The starting design was a 65-residue minibinder directed at DNA polymerase subunit beta from Nitrososphaerota; the target sequence may represent a single domain. All structures and reported effects on binding came from computation, not experiment.

Target sequence: MARKTFIDLLIEGAEERSRFFRDFIKYAEKVKEIVKQRDPDARVMLFGSAVKGELRPDSDIDLLIITDIAEELDERIGLRMEVMKILGEGSPFEIHIVTAEEYEGWYRRFIDRFLEL

Starting design: MSAAERIFLAAFRKLMKEARRRYKRQNGLPDDDDDDEGFRLTPEEMASAFRRVAALFRALFFPNQ

Predicted complex (target, then binder):
Amino acid sequence: MARKTFIDLLIEGAEERSRFFRDFIKYAEKVKEIVKQRDPDARVMLFGSAVKGELRPDSDIDLLIITDIAEELDERIGLRMEVMKILGEGSPFEIHIVTAEEYEGWYRRFIDRFLEL
Amino acid sequence: MSAAERIFLAAFRKLMKEARRRYKRQNGLPDDDDDDEGFRLTPEEMASAFRRVAALFRALFFPNQ
């Protein structure tokens, strides 16, 4: 069994982060597939610096999931866990899971540009 | 320090935090202390690691250089 040094883990993390920034549409599409399996009417959007072409090495990639199954806490938690399993703990993705009412009530005002997938 | 170096340093700090967590998990160490206490690199190791990470991100964000 090969144990990795601290530096090895650091460099691997940097390579992972780079792949997310390079391919974030692909990763977001995978999340959409999982979300649609639970709710075919769900909407999935990218917003923030990713869609503005303003990504930096320290940026987050904001992904909004609009689904009314999130009205049930257990369903919201389960969906979040499944999405995080696909993305991994070290990903730069910031996942927002909201109902349609929550989206219209406050998120919509703060999103100036978005890409609906 | 330049604006670009500040950005790379911010990313580097995020990577350091995650690497520390993974290292503790790999080695069966408690991961209940996320402060800067505990594991440290020497200044030389830190500078070398930062340059390697910066080079990788520079290639991604400035591919013609």

The binder laid two helices against the target's N-terminal helical region and nearby loops. From helix 1, Phe12, Leu15, Met16, Ala19 and Tyr23 covered a largely nonpolar stretch formed by target Phe6, Leu9, Leu10, Gly13 and Ala14. Binder Lys14 made a salt bridge with target Asp60, binder Arg22 with target Glu16, and binder Arg21 and Arg25 with target Glu89. Phe39 and Leu41, in the binder's connecting loop, also touched target Phe6. Helix 2 ran from target Ile11 toward target Phe21 and the loop around Pro57.

Each trial altered the template, meaning the best design up to that point. Swaps always refer to binder residues.

## Trial 1: position 20

Arg20→His left the modelled interaction essentially unchanged. This helix 1 arginine had only grazed target Phe6, whereas histidine rested against it. An imidazole can pair well with an aromatic ring, but the closer contact brought no evident benefit, and the starting design remained the template.

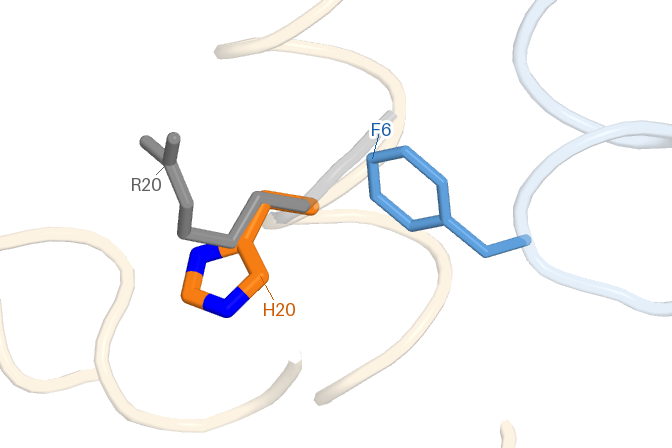
Arg20→His beside target Phe6, with the old side chain in gray, the new one in orange and target residues in blue. These views use one predicted model apiece and draw its polar contacts as dashes; the text counts only contacts that most of the models share.

## Trial 2: positions 25 and 53

With Arg25→Trp + Val53→Lys, the modelled interface deteriorated sharply. Arg25 in helix 1 had formed a salt bridge with target Glu89, and Val53 in helix 2 had touched target Ala14. The variant could not be placed reliably, so its contacts were unknown. Losing the ion pair and bringing a charge to a nonpolar surface were both plausible causes. Neither swap was kept.

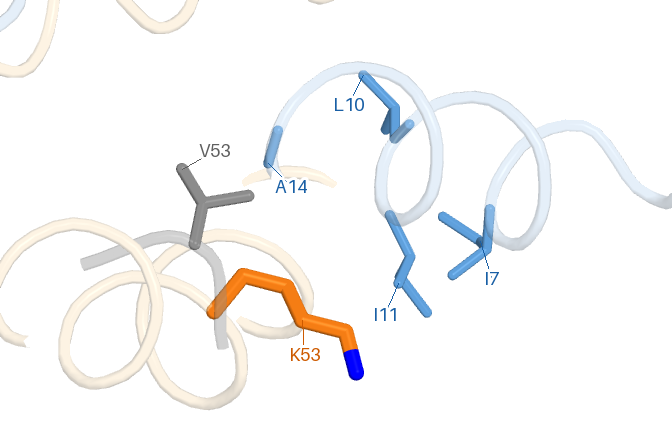
Val53→Lys with target Ile7, Leu10, Ile11 and Ala14.

## Trial 3: position 52

Arg52→Ile was predicted to have little effect on binding. Both side chains reached from helix 2 to target Ile11, suggesting that the arginine's hydrocarbon stem, which isoleucine could mimic, mattered more there than its charge. The template was unchanged.

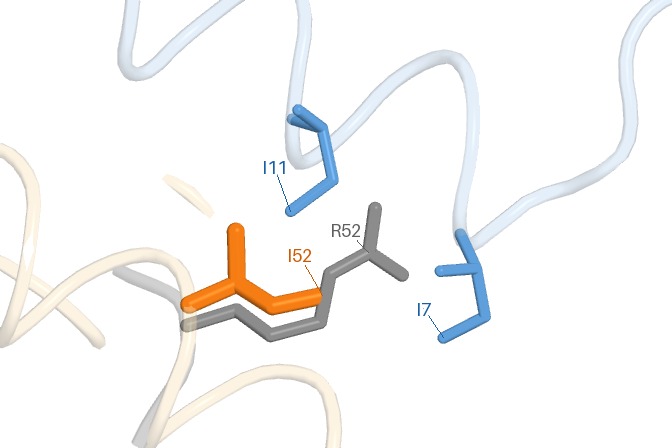
Arg52→Ile with target Ile7 and Ile11.

## Trial 4: position 18

After Glu18→His, the modelled interface was about as good as before. Histidine preserved the contact from helix 1 to target Gly90 and removed a negative charge close to target Glu89. That repulsion had apparently cost little, perhaps because binder Arg21 and Arg25 offset it. The swap was not adopted.

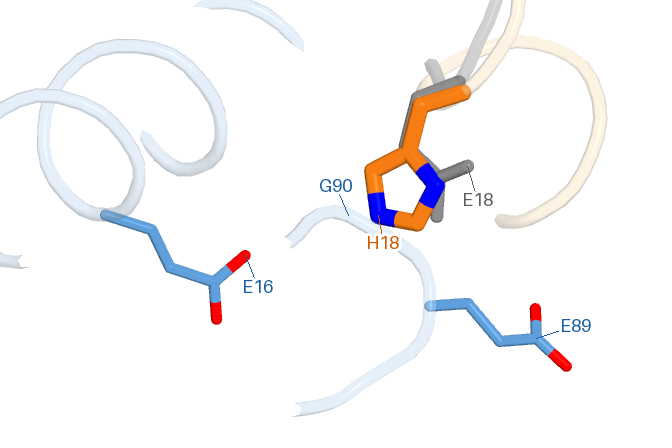
Glu18→His with target Glu16, Glu89 and Gly90.

## Trial 5: positions 26 and 57

Gln26→Ala + Phe57→Leu made no appreciable difference to predicted binding. In helix 1, Ala26 gave up the glutamine's contacts with target Arg3 and Lys4, including a hydrogen bond to the Lys4 backbone. In helix 2, Leu57 still reached target Pro57 but no longer Ala14 or Arg17, while binder Val53 picked up target Leu10. Either the lost contacts were dispensable or opposing effects cancelled. The template stood.

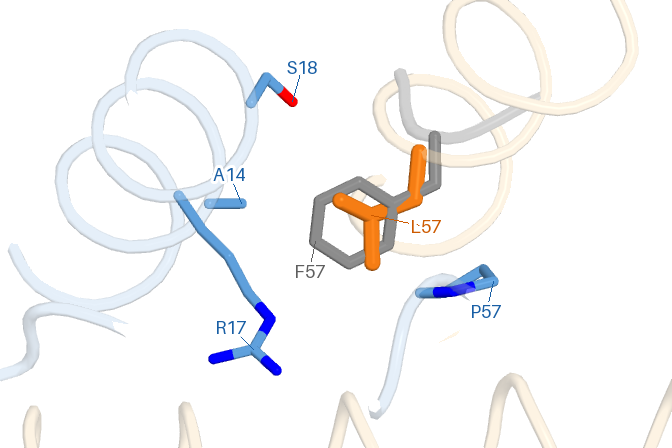
Phe57→Leu with target Ala14, Arg17, Ser18 and Pro57.

## Trial 6: positions 21 and 23

Arg21→Glu + Tyr23→Arg made the modelled interaction much weaker. The binder adopted a different pose, in which Glu21 had no lasting partner and Arg23 merely brushed target Gly53. The first swap had reversed a charge paired with target Glu89, and the second had removed an aromatic ring from target Phe6 and Leu9. Either could have unsettled helix 1, and both were discarded.

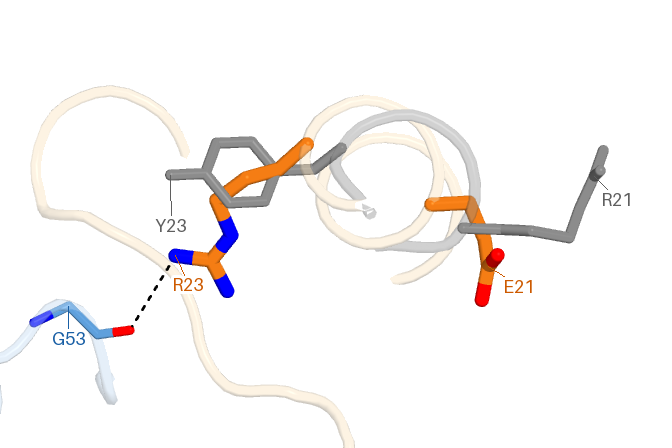
Arg21→Glu + Tyr23→Arg near target Gly53, with the template superimposed on the variant's pose.

## Trial 7: position 10

For Ala10→Met, predicted binding stayed level. This residue, early in helix 1, touched target Asp58 before and after. The longer nonpolar chain found no further partner and presumably had little to offer an aspartate, so alanine was retained.

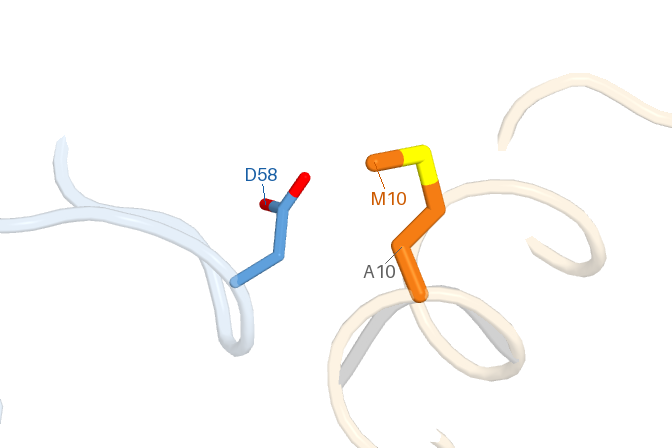
Ala10→Met beside target Asp58.

## Trial 8: positions 49 and 61

Ala49→Leu + Phe61→Gln was predicted to impair binding. In helix 2, Leu49 made firmer contact with target Ile7 and Leu10 than alanine had, although binder Leu41 lost target Ile7. Gln61 abandoned the site that phenylalanine had filled among target Phe21, Leu55, Arg56 and Pro57, and binder Phe62 partly took it over. Incomplete replacement of the ring was a likely cause, though crowding by Leu49 could not be excluded. The pair was set aside.

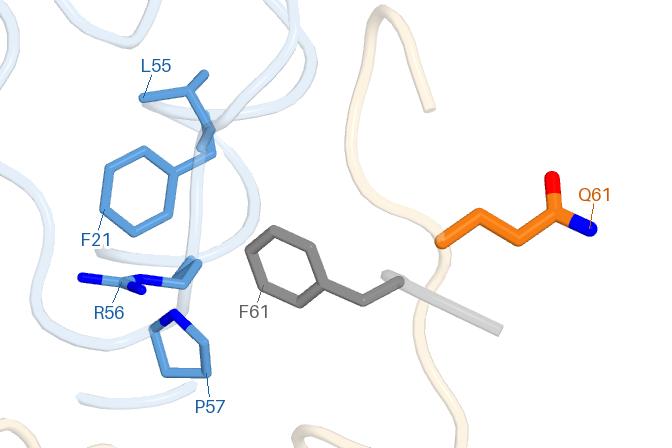
Phe61→Gln with target Phe21, Leu55, Arg56 and Pro57.

## Trial 9: positions 14 and 19

The modelled interface deteriorated markedly with Lys14→Arg + Ala19→Met, both in helix 1. Arg14 reproduced the lysine's salt bridge to target Asp60, its hydrogen bond to the backbone of target Asp58 and its proximity to the like-charged target Arg17. Met19 kept target Leu9 and Leu10 but exchanged Phe6 for Gly13. Binder Ala10 and Glu18 lost their target contacts, while binder Leu15 gained target Leu10, hinting that the helix had been nudged. Neither swap was carried forward.

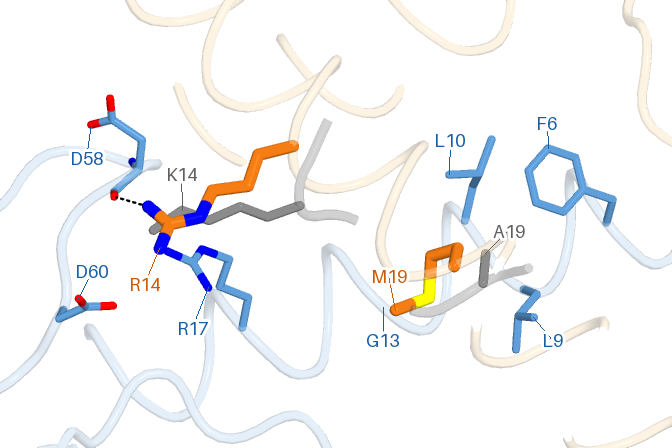
Lys14→Arg + Ala19→Met with target Phe6, Leu9, Leu10, Gly13, Arg17, Asp58 and Asp60.

## Trial 10: positions 21 and 60

Arg21→Lys + Leu60→Met neither strengthened nor weakened the modelled interaction noticeably. Although still positive, Lys21 did not maintain the salt bridge to target Glu89. Met60, in helix 2, kept target Ser18 and Arg22 and extended to Phe21. The bridge from position 21 thus seemed expendable, unless the methionine compensated for it. The template was left as it was.

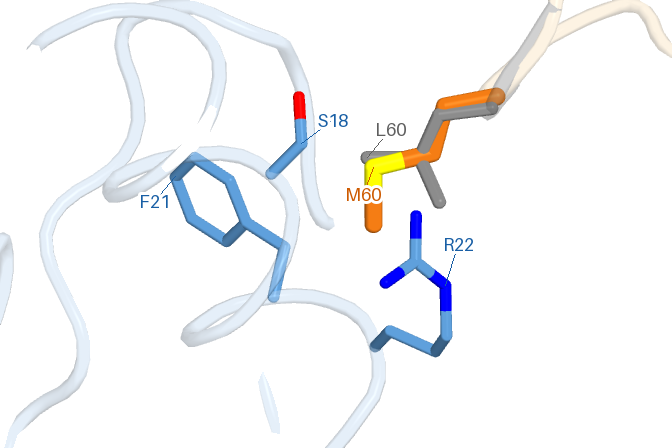
Leu60→Met with target Ser18, Phe21 and Arg22.

## Trial 11: position 19

On its own, Ala19→Met was predicted to impair binding severely. Methionine touched target Phe6, Leu9 and Leu10, as alanine had, and added Gly13; binder Leu15 again reached target Leu10. However, binder Phe12 lost target Leu10, binder Gln26 lost target Arg3, and the bridge from binder Arg21 to target Glu89 broke. The larger side chain probably acted as a wedge where the helices approached closely. This swap was enough to account for a loss like that in trial 9, and it was rejected.

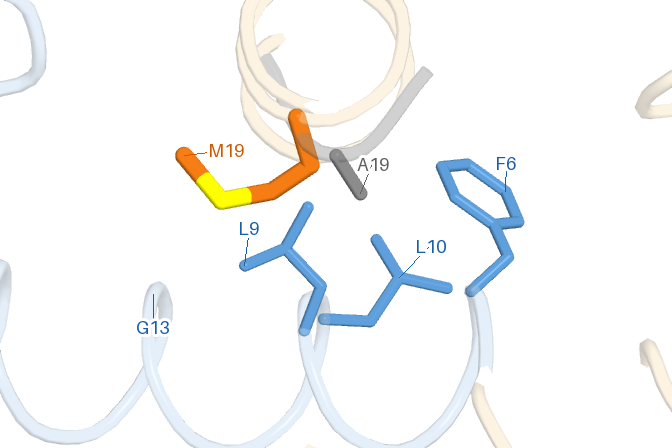
Ala19→Met with target Phe6, Leu9, Leu10 and Gly13.

## Trial 12: positions 11 and 21

The modelled interaction got weaker with Ala11→Tyr + Arg21→Asn, both in helix 1. Tyr11 added target Arg17 to the alanine's contacts with target Pro57 and Asp58, while Asn21 no longer reached target Glu89. Binder Phe8, Phe12 and Leu15 lost target Pro57, Leu10 and Gly13, respectively, as helix 2 gained contacts with target Leu10 and Ile11. The bulky ring may have tilted helix 1, but the swaps were not separated. Both were dropped.

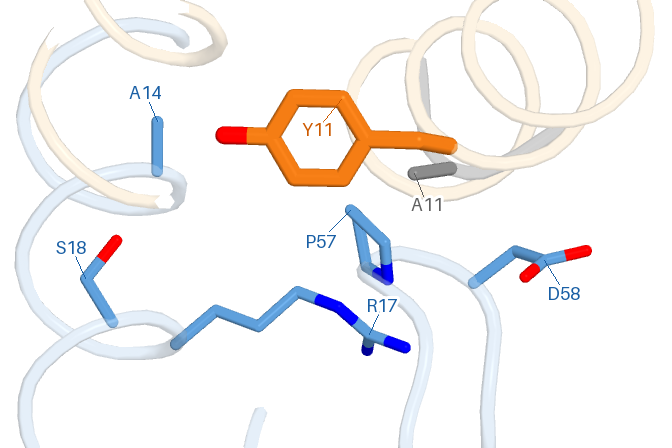
Ala11→Tyr with target Ala14, Arg17, Ser18, Pro57 and Asp58.

## Trial 13: position 57

Phe57→Ala was predicted to improve binding. Alanine kept the contact with target Pro57 and relinquished target Ala14 and Arg17. Nearby, binder Val53 gained target Leu10 and binder Phe62 gained target Pro57, while binder Leu56 lost target Glu15. Removing the ring may have let helix 2 settle more comfortably. The leucine in trial 5 might have been too large to do the same, or its effect masked by the accompanying swap. This variant became the template.

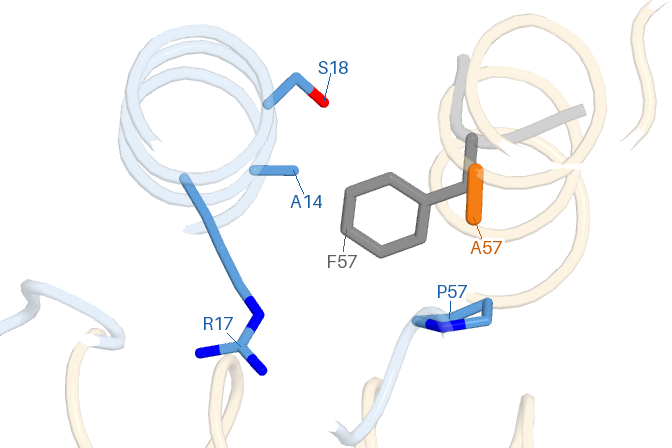
Phe57→Ala with target Ala14, Arg17, Ser18 and Pro57.

## Trial 14: positions 8 and 39

With Phe8→Leu + Phe39→Met, the modelled interface improved. Leu8 in helix 1 still met target Pro57, and Met39 in the loop still met target Phe6. Binder Tyr23 gained target Thr5 and binder Leu56 recovered target Glu15, while binder Val53 lost target Leu10. Slimmer nonpolar side chains may have fitted better, but the contacts gave no clear explanation, and neither swap could be credited alone. Both joined Ala57 in the template.

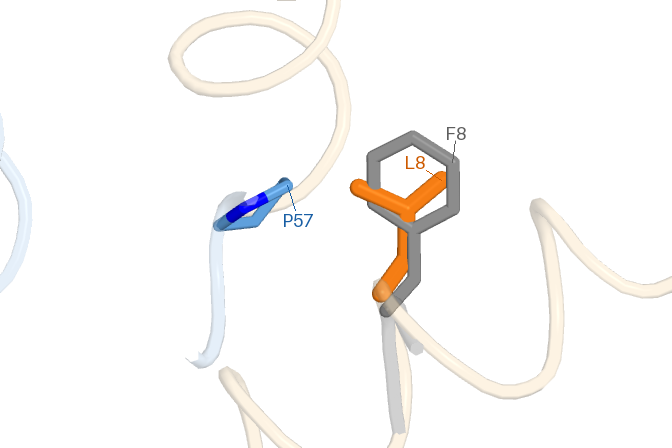
Phe8→Leu beside target Pro57.

## Trial 15: positions 23 and 60

Tyr23→Arg + Leu60→Met greatly weakened the modelled interaction. The pose changed, leaving Arg23 without the tyrosine's contacts to target Thr5, Phe6 and Leu9, and Met60 away from target Ser18 and Arg22. Met60 had been tolerated in trial 10, whereas both variants carrying Arg23 changed pose. This implicated the replacement of a ring by a charge on a nonpolar patch, although that swap was never tested alone. The template was retained.

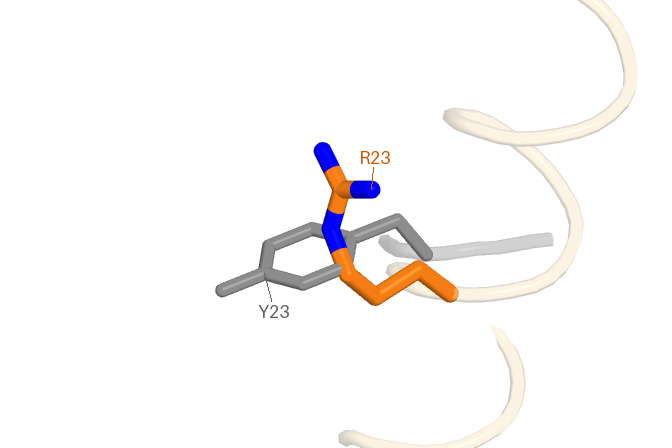
Tyr23→Arg, with the template superimposed on the variant's pose and no target residue near enough to be drawn.

## Trial 16: positions 8 and 27

Predicted binding was impaired by Leu8→Lys + Asn27→Tyr. At one end of helix 1, Lys8 lost the leucine's contact with target Pro57; at the other, Tyr27 lay against target Arg3, which asparagine had only skimmed. A charged side chain was probably a poor partner for the proline ring, though the tyrosine may also have contributed. Neither was kept.

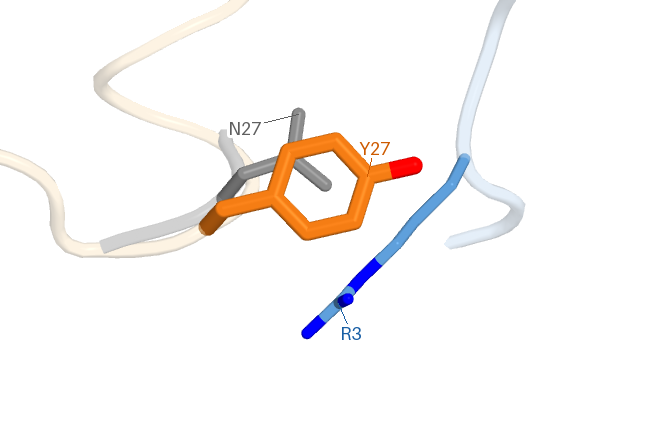
Asn27→Tyr beside target Arg3.

## Trial 17: positions 21 and 26

Arg21→Gln + Gln26→Arg caused a steep deterioration of the modelled interface. Gln21 could not preserve the salt bridge to target Glu89. Arg26 touched target Leu9, but forfeited the hydrogen bonds to target Arg3 and Lys4 and brought a positive charge close to Lys4. Binder Glu18 and Arg22 also lost target Gly90 and Leu9, respectively. Since contacts at both swapped positions had been shed harmlessly in trials 5 and 10, the added repulsion or the combined losses may have been responsible. The pair was discarded.

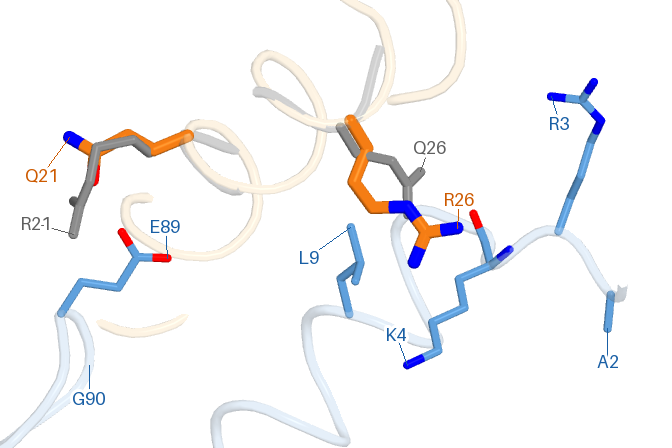
Arg21→Gln + Gln26→Arg with target Arg3, Lys4, Leu9, Glu89 and Gly90.

## Trial 18: positions 19 and 20

Ala19→Ser + Arg20→Asn weakened the modelled interaction. Ser19 kept target Phe6 and Leu10 and hydrogen-bonded to the Leu10 backbone, but lost target Leu9. Asn20 made only glancing contact with target Phe6, against which arginine lay in this template. Binder Gln26 and Val53 gained contacts with target Lys4 and Leu10, respectively. The new bond may not have repaid the cost of burying a hydroxyl, though Asn20 could have shared the blame. The template did not change.

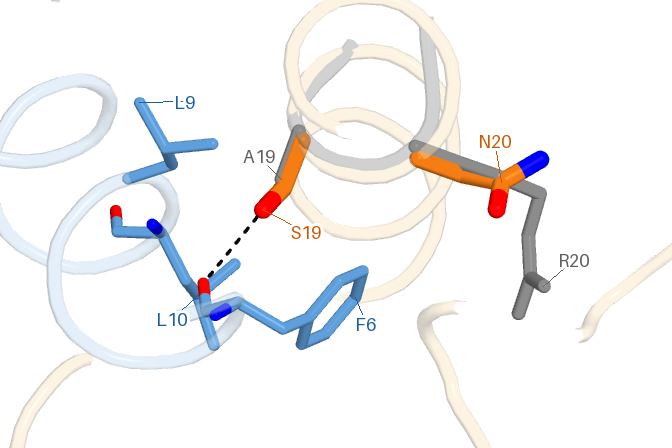
Ala19→Ser + Arg20→Asn with target Phe6, Leu9 and Leu10.

## The final design

The best design overall was the variant from trial 14, carrying Phe8→Leu + Phe39→Met + Phe57→Ala. Its interface was modelled with confidence, and it was predicted to bind better than the starting design.

Final sequence: MSAAERILLAAFRKLMKEARRRYKRQNGLPDDDDDDEGMRLTPEEMASAFRRVAALARALFFPNQ

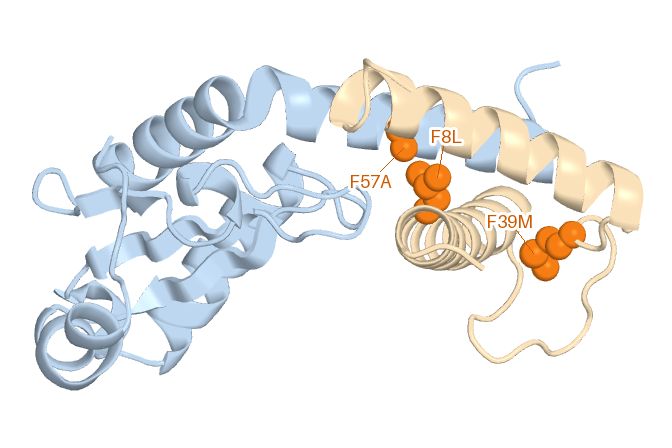
The final complex, with the target in pale blue, the binder in pale orange and side chains differing from the start as orange spheres.

## What the predictions favored

The predictions favored a closely seated, nonpolar helix 1 over target Phe6, Leu9 and Leu10. The clearest preference was for alanine at binder position 19, flanked by Phe12, Leu15, Met16 and the aromatic Tyr23. Around target Pro57, the best design combined leucine at binder position 8, alanine at 11 and 57, and phenylalanine at 61. Methionine at 39 and valine at 53 supplied further nonpolar contacts. Positive binder residues at 14, 22, 21 and 25 complemented target Asp60, Glu16 and Glu89, although the bridge from 21 did not appear essential.

Bulk at binder position 19 was strongly disfavored, and phenylalanine at 57 was inferior to alanine. Evidence from paired swaps also argued against positive charges at 8, 23, 26 and 53, polar residues at 19 and 61, a large ring at 11, and tryptophan at 25. Positions 10, 18, 20 and 52 tolerated the single swaps tried. Overall, added contacts were a poor guide, and the predicted gains came from trimming aromatic side chains while keeping them nonpolar.